The binder covered a surface of an Acidithiobacillus DUF3293 domain-containing protein where strands and loops presented aromatic and other nonpolar side chains, next to a helical stretch bearing arginines. Structures and effects on binding were all evaluated by computation, and none was measured.

Target sequence: MDSVYRNSHYLIPGQLNLHIGGPAYGVRAAIITAWNPQSEPLSPWQNRIRQRRLVRLLDANGYRFLRSCCGVDAWWEESLMVFTMNESAAVKLARQFGQKAFVYLDGRRVWLVYV

Starting minibinder, 94 residues: MPRIRPNRNFEILDPDGNSRAAELIGSLESSDRTRVTLFFEEEGEILAFHVPIDATVDDLARRYNEQFPGEKSVVIRPITAAEGRRLLERYRRQ

Backbone model:
Amino acid sequence: MDSVYRNSHYLIPGQLNLHIGGPAYGVRAAIITAWNPQSEPLSPWQNRIRQRRLVRLLDANGYRFLRSCCGVDAWWEESLMVFTMNESAAVKLARQFGQKAFVYLDGRRVWLVYV
Amino acid sequence: MPRIRPNRNFEILDPDGNSRAAELIGSLESSDRTRVTLFFEEEGEILAFHVPIDATVDDLARRYNEQFPGEKSVVIRPITAAEGRRLLERYRRQ
Repeated sequence: MDSVYRNSHYLIPGQLNLHIGGPAYGVRAAIITAWNPQSEPLSPWQNRIRQRRLVRLLDANGYRFLRSCCGVDAWWEESLMVFTMNESAAVKLARQFGQKAFVYLDGRRVWLVYV
Repeated sequence: MPRIRPNRNFEILDPDGNSRAAELIGSLESSDRTRVTLFFEEEGEILAFHVPIDATVDDLARRYNEQFPGEKSVVIRPITAAEGRRLLERYRRQ
């Protein structure tokens, strides 16, 4: 199992600090990133371009979201907490951006979902 | 040299005199409390810097410049919230 995901914080900085398997505090959302597809580091510029593409796609489809960060210690990625996105939509989006997994909040618990 | 905290608002200034506002929106200390990850909002994006707990704004500028080595080197200084708002308003008008 990829312990990196399970040991990570999933943050709305200053507001929420979530962990895989922990409480979702009533939030229904998917947390998705465009950064570092297949967990392979890209340059900051490449990641910025990819994240802006994800934002534009979410806007075009009418989703509401907040910017979030996931990581631990020196490793951090920007992500988006996308409200009310269903799990199947999140799987398709994560695959489109080459992600191995995403985080799903069902209101009660924080789940790691492999794609 | 000013400490990063407790300041919340910062100016990022390049050598051409262009400046941007950044806001410290959260932090997370390491378990041994020797380091901290600082989260800034800059132009609608989040940047994270993992620095020593006693890092200064000059240390932050060095980390910023390391992350963006193809760009002009910046300096960073703390500013007031009012100064930050003025920078954001000026930037949006451009």

The binder's second, third and fourth strands made most of the starting contacts. Each step mutated the parent, meaning the best design up to that point.

The first step, Ile25Ser/Leu28Ser/Glu45Leu, sent predicted binding sharply down. In the parent, Ile25 rested on target Pro13, Leu28 lay against target His9 and Trp76, and Glu45 formed salt bridges with target Arg48 and Arg52. The variant could not be placed reliably on the target, perhaps because it gave up nonpolar surface and charge pairing at once.

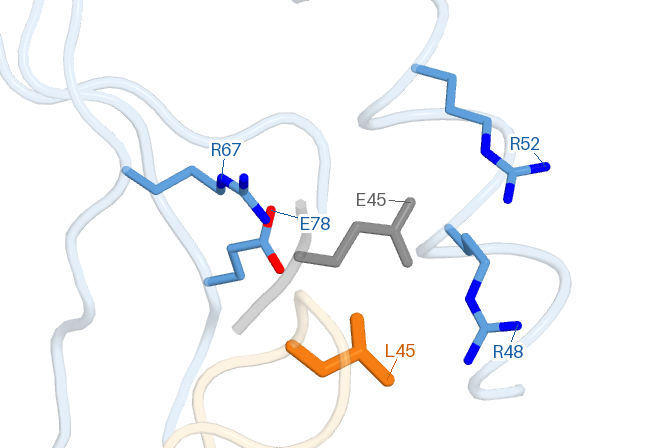
Glu45Leu near target Arg48, Arg52, Arg67 and Glu78, with the old side chain gray, the new one orange and target residues blue. In every panel, a dashed line is a polar contact in that particular model; the text goes by what most predictions agree on, which may be fewer bonds.

Glu71Trp appeared inconsequential for predicted binding. This binder loop position had no consistent partner as glutamate, whereas tryptophan lay against target Trp45. The added aromatic contact brought no evident benefit, and the parent was kept.

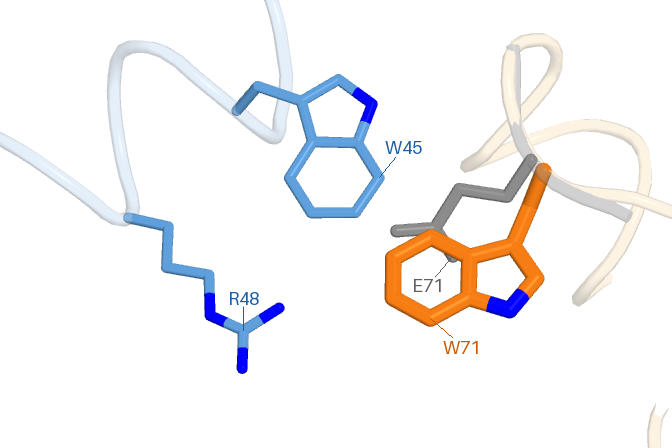
Glu71Trp beside target Trp45 and Arg48.

With Phe39Tyr/His50Asp/Glu71Arg in place, modelled binding was far weaker than for the parent, and no dependable pose emerged. Binder Phe39 had nestled among target Leu11, Pro13, Cys69 and Trp76, a largely nonpolar setting that may not accommodate a hydroxyl. Binder His50 had touched target Asp73 and Ala74 and hydrogen bonded to the Asp73 backbone, so aspartate there also risked repulsion.

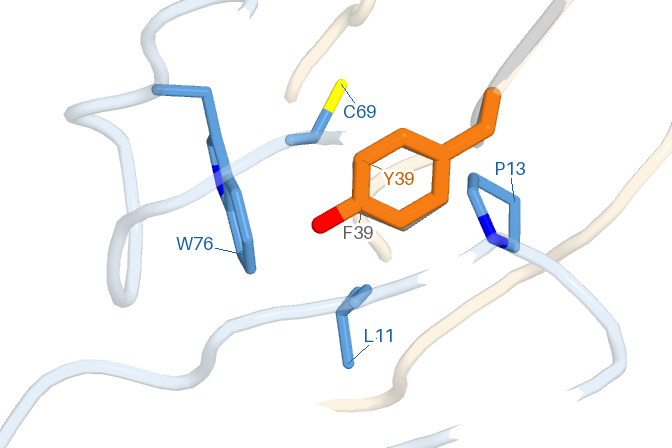
Phe39Tyr, overlaid on the parent's pose, among target Leu11, Pro13, Cys69 and Trp76.

The Glu45Gln/Gln67Tyr variant showed improved predicted binding and became the parent. Binder position 45 traded its salt bridges for a hydrogen bond to target Arg48. On the binder's first helix, Gln67 had only grazed target Pro44, while tyrosine packed against it. Aromatic rings sit well on proline, which may explain the gain, although neither mutation was tested alone.

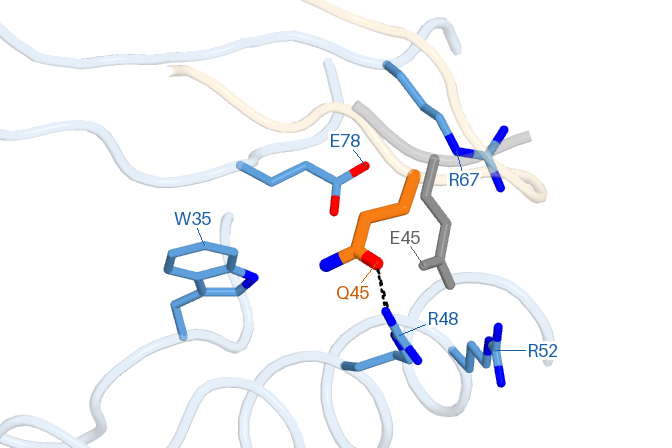
Glu45Gln with target Trp35, Arg48, Arg52, Arg67 and Glu78.

Given Ile25Met/Glu42Asp, computed binding rose, and both mutations were carried forward. Methionine only brushed target Pro13 and Gly14, where isoleucine had packed on Pro13, and neither acid at binder position 42 had a steady partner. The contacts did not explain the improvement.

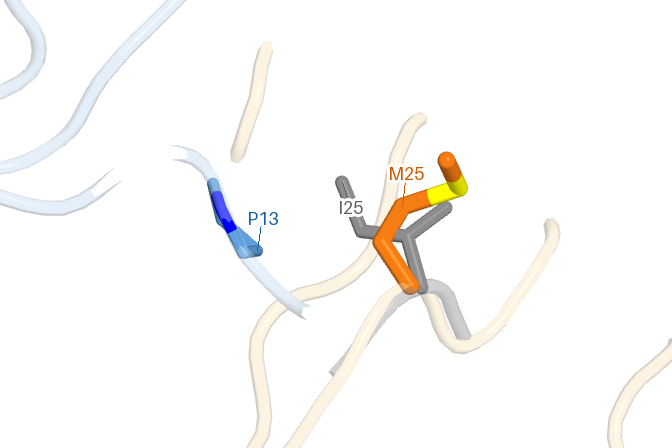
Ile25Met next to target Pro13.

When Phe39Tyr/Ile46Leu/Glu71Asp was introduced, predicted recognition of the target deteriorated severely, leaving no trustworthy pose. Binder Ile46 had lain against target Pro13, Arg67 and Cys69, with a backbone hydrogen bond to Glu78, and binder Glu71 touched target Trp45 in this parent. Phe39Tyr had now featured in two heavy losses, making its hydroxyl a suspect without isolating it.

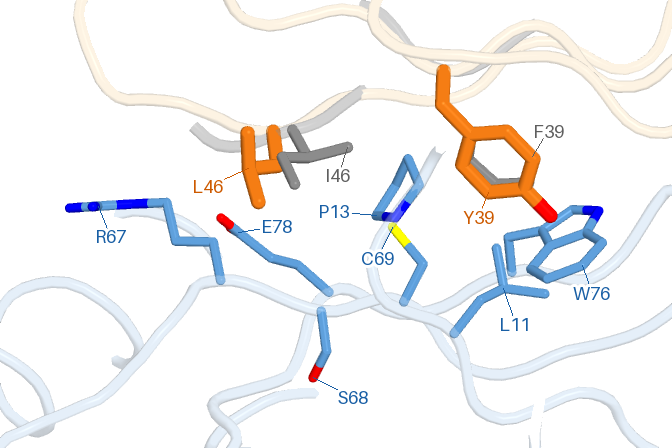
Ile46Leu and Phe39Tyr, overlaid on the parent's pose, with target Leu11, Pro13, Arg67, Ser68, Cys69, Trp76 and Glu78.

Under Leu28Tyr/Gly44Trp, expected binding went down steeply, and the binder's placement became uncertain. Its Leu28 had fitted against target His9 and Trp76, and its loop residue Gly44 had made a backbone hydrogen bond to target Arg67. Larger rings could have crowded either site, and losing glycine may have strained the turn.

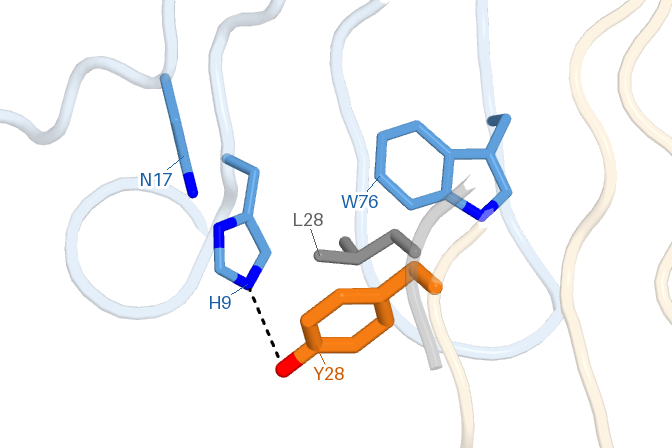
Leu28Tyr near target His9, Asn17 and Trp76.

Glu43Ile/Phe68Pro appeared highly detrimental to modelled binding. The binder's Phe68 had spread across target Pro44, Trp45 and Arg48, but proline scarcely reached Trp45. Isoleucine lost the faint contact of binder Glu43 with target Arg52. The backbone hydrogen bond from binder Ile46 to target Glu78 also vanished, suggesting a disturbance beyond the mutated loops.

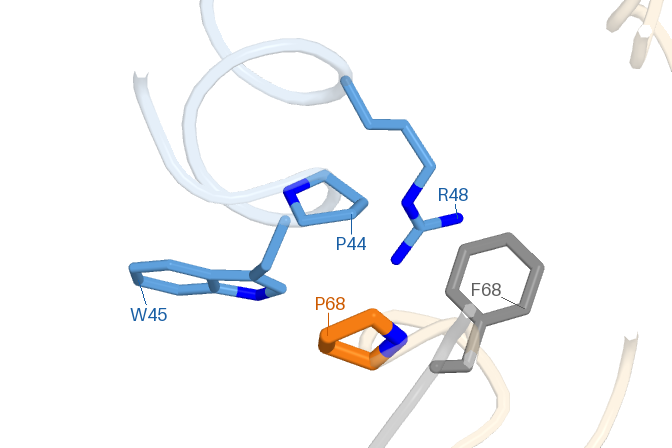
Phe68Pro facing target Pro44, Trp45 and Arg48.

With Phe68Leu alone, predicted binding was weaker than for the parent. Leucine kept only a glancing contact with target Trp45. Binder Glu43 and Gln45 gained interactions with target Arg48, but these apparently could not replace the broad packing that the ring supplied in this parent.

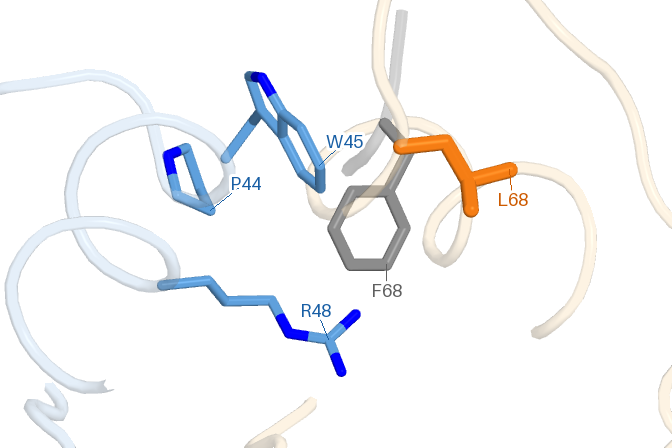
Phe68Leu beside target Pro44, Trp45 and Arg48.

The Leu28Arg/Gln45Arg/Tyr67Arg variant showed greatly reduced computed binding and had no credible pose. It replaced the binder residues that packed on target His9, Trp76 and Pro44, as well as the glutamine bonded to target Arg48. Adding positive charge opposite an arginine-bearing surface plausibly compounded the loss of packing.

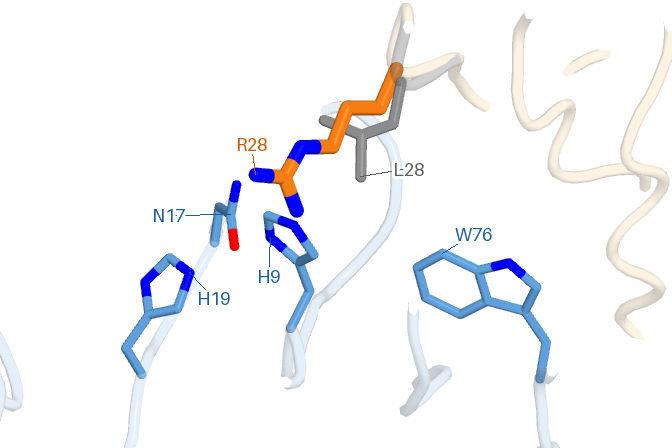
Leu28Arg, overlaid on the parent's pose, near target His9, Asn17, His19 and Trp76.

Given Gln45Arg/Phe68Ala/Glu71His, predicted binding dropped a long way, and the complex could not be modelled with confidence. Arginine again took the binder position facing target Arg48, alanine removed the ring covering target Pro44, Trp45 and Arg48, and histidine replaced another neighbor of Trp45. Repulsion and lost packing were both possible causes.

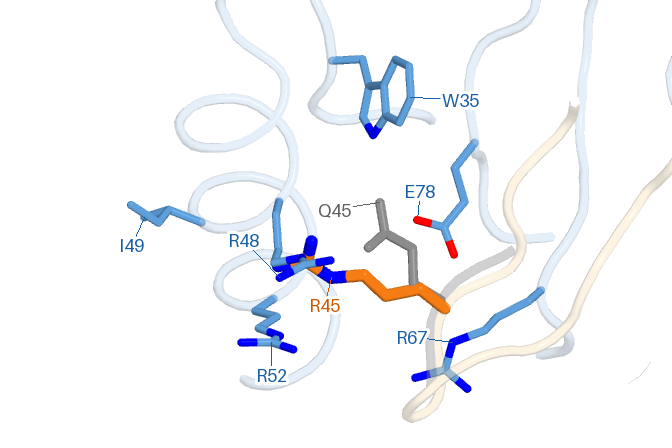
Gln45Arg, overlaid on the parent's pose, with target Trp35, Arg48, Ile49, Arg52, Arg67 and Glu78.

Once Thr37Trp/Gln45Asp was made, modelled recognition deteriorated drastically, with no reliable arrangement of the partners. Binder Thr37 had hydrogen bonded to target Trp76 and the Asp73 backbone while packing on Trp76, a job suited to a small polar side chain. Aspartate should complement target Arg48, the partner of binder Gln45, so the bulky tryptophan seemed the likelier cause.

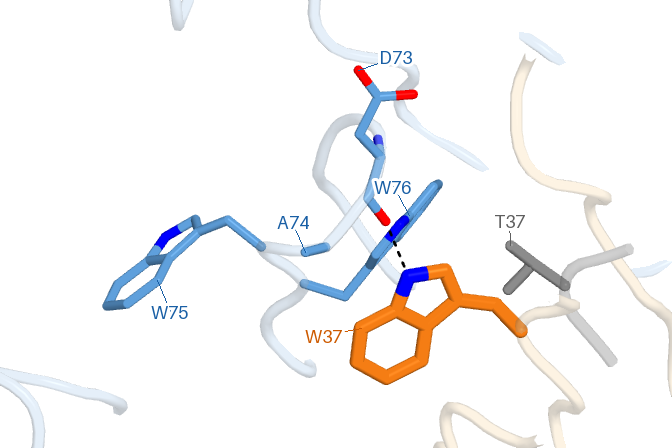
Thr37Trp against target Asp73, Ala74, Trp75 and Trp76.

The effect of Gly44Pro/Phe68Leu was that predicted binding fell heavily, and no convincing pose remained. Proline lacks an amide hydrogen and restricts the backbone, so it may have disrupted the turn where binder Gly44 bonded to target Arg67. Phe68Leu alone had cost less in this parent, which pointed to additional harm from the proline.

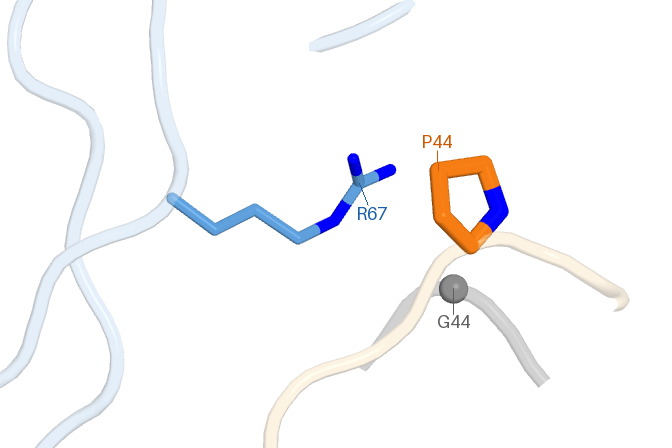
Gly44Pro, overlaid on the parent's pose, beside target Arg67.

Gln45Asp/Ile46Leu/Ala48Pro appeared beneficial to predicted binding, giving a new parent. All three lay on the binder's fourth strand. Asp45 replaced a hydrogen bond with salt bridges to target Arg48 and Arg52, despite sitting near the like-charged Glu78. Leu46 retained isoleucine's contacts and added packing on target Ser68 and Glu78. Where alanine had touched only target Trp76, Pro48 also reached Trp35, Cys69 and Glu77.

Elsewhere, binder Glu43 paired with target Arg48 and Arg52, and Met25 settled on target Pro13. Binder Thr37 lost its bond to target Asp73, and Phe68 drew back from target Trp45 and Arg48. Fuller packing and charge pairing probably outweighed these losses. Gln45Asp and Ile46Leu had each been part of an earlier setback, a reminder that a combination's outcome need not describe its members.

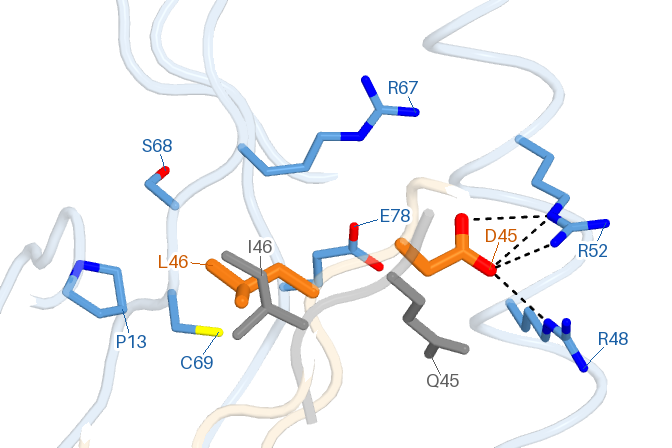
Ile46Leu and Gln45Asp with target Pro13, Arg48, Arg52, Arg67, Ser68, Cys69 and Glu78.

With Phe68Leu introduced into this parent, modelled binding was stronger, and the mutation was kept. The ring had been only skimming target Trp45 and Arg48, so little was given up when leucine skimmed Trp45 alone. Meanwhile, binder Asp42 gained a salt bridge to target Arg48. The same mutation had hurt when the ring was well packed, so its value seemed to depend on the surrounding interface.

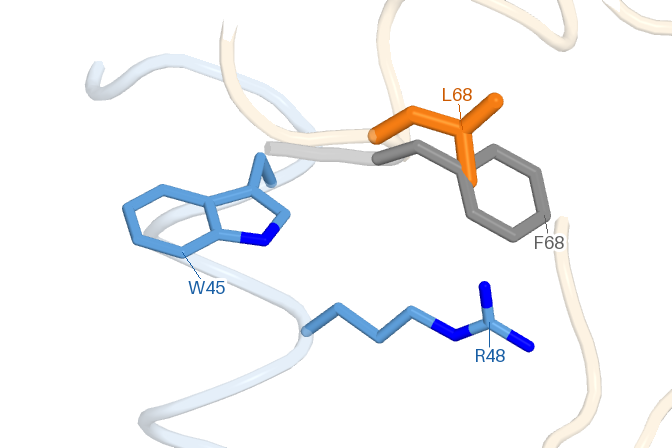
Phe68Leu near target Trp45 and Arg48.

The Leu46Tyr/Glu66Phe variant showed much reduced predicted binding. Tyrosine kept the same partners as leucine, but phenylalanine lost binder Glu66's packing on target Pro44 and its backbone hydrogen bond with target Trp45. Binder Glu43's salt bridges and Met25's packing also disappeared, although Thr37 regained its bond to target Asp73. Either large ring might have shifted the fit.

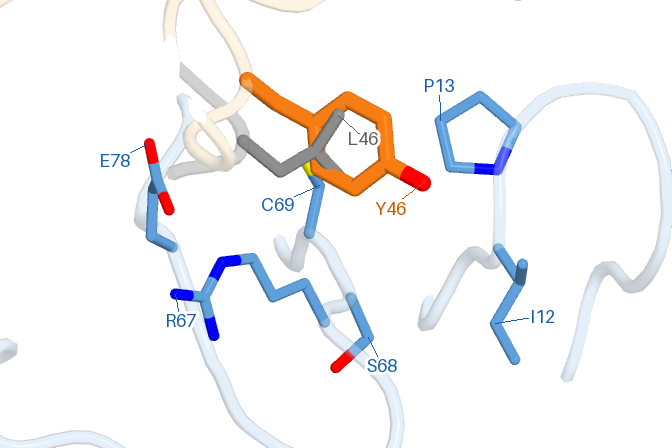
Leu46Tyr among target Ile12, Pro13, Arg67, Ser68, Cys69 and Glu78.

Given Met25Ile/Leu47His/Pro48Ala, computed binding dropped substantially. Isoleucine still packed on target Pro13, and histidine hydrogen bonded to target Glu78, which leucine had hardly touched. Alanine, however, kept only target Cys69 and Trp76, giving up Trp35 and Glu77, and binder Asp42 and Glu43 lost their salt bridges to target Arg48. New hydrogen bonding apparently did not compensate.

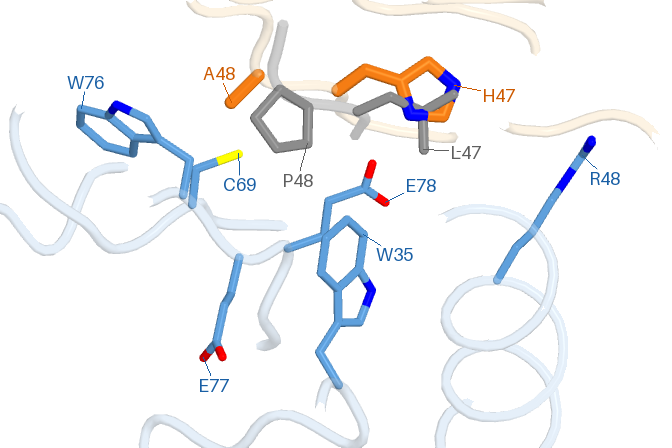
Pro48Ala and Leu47His with target Trp35, Arg48, Cys69, Trp76, Glu77 and Glu78.

When Phe39Val/Asp45Gln/Leu47Lys was made, expected recognition deteriorated greatly. Valine reached target Cys69 but none of the ring's other partners, Leu11, Pro13 and Trp76. Glutamine exchanged salt bridges for hydrogen bonds to target Arg48 and Glu78, while lysine put a positive charge near Arg48. Binder Asp42 and Glu43 lost charge pairing too. Glutamine had served in earlier parents, so the smaller side chain at 39 and the lysine were stronger suspects.

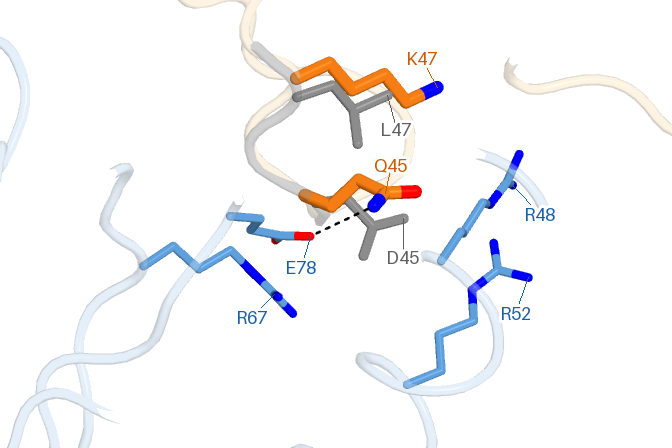
Asp45Gln and Leu47Lys near target Arg48, Arg52, Arg67 and Glu78.

Under Asp45Glu/Pro69Arg, predicted binding went far down. Glutamate preserved the salt bridges to target Arg48 and Arg52, and arginine, like the binder's proline, packed on target Trp45. Binder Glu43 lost its bridge to target Arg52 and Pro48 its contact with target Glu77, while Leu46 gained packing on target Glu78. These modest changes did not account for so large a decline.

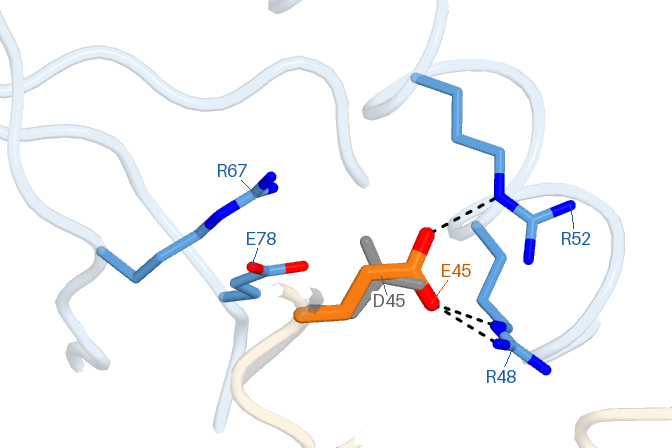
Asp45Glu facing target Arg48, Arg52, Arg67 and Glu78.

The best design overall carried Ile25Met/Glu42Asp/Glu45Asp/Ile46Leu/Ala48Pro/Gln67Tyr/Phe68Leu. It had a confidently modelled interface and was predicted to bind far better than the starting minibinder.

Final sequence: MPRIRPNRNFEILDPDGNSRAAELMGSLESSDRTRVTLFFEDEGDLLPFHVPIDATVDDLARRYNEYLPGEKSVVIRPITAAEGRRLLERYRRQ

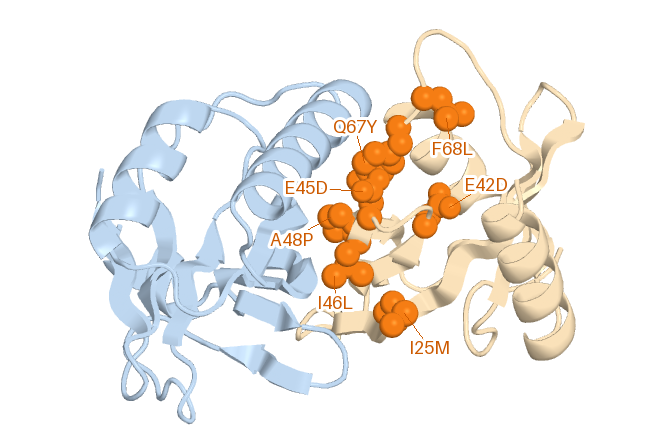
The final complex, with the target pale blue, the binder pale orange and side chains that differ from the start as orange spheres.

The predictions favored a closely fitted nonpolar center over target Leu11, Pro13, Cys69 and Trp76, supplied by binder Phe39, Leu46 and Pro48 and flanked by Met25 and Leu28. They retained the binder's small polar Thr37 against target Trp76, His50 by target Asp73, and Gly44 in the turn bonded to target Arg67. Opposite target Arg48 and Arg52, they favored an acidic cluster of binder Asp42, Glu43 and Asp45. Binder Glu66, Tyr67 and Pro69 covered target Pro44 and Trp45, with leucine preferred at binder position 68 only once phenylalanine no longer packed well there.

Designs fared poorly in the predictions when they added positive charge near the target's arginines, replaced binder Gly44 or Phe39, or put large rings at binder positions 28, 37 or 46. These changes were all made in combination with others, so they marked likely hazards without establishing the cost of any one mutation.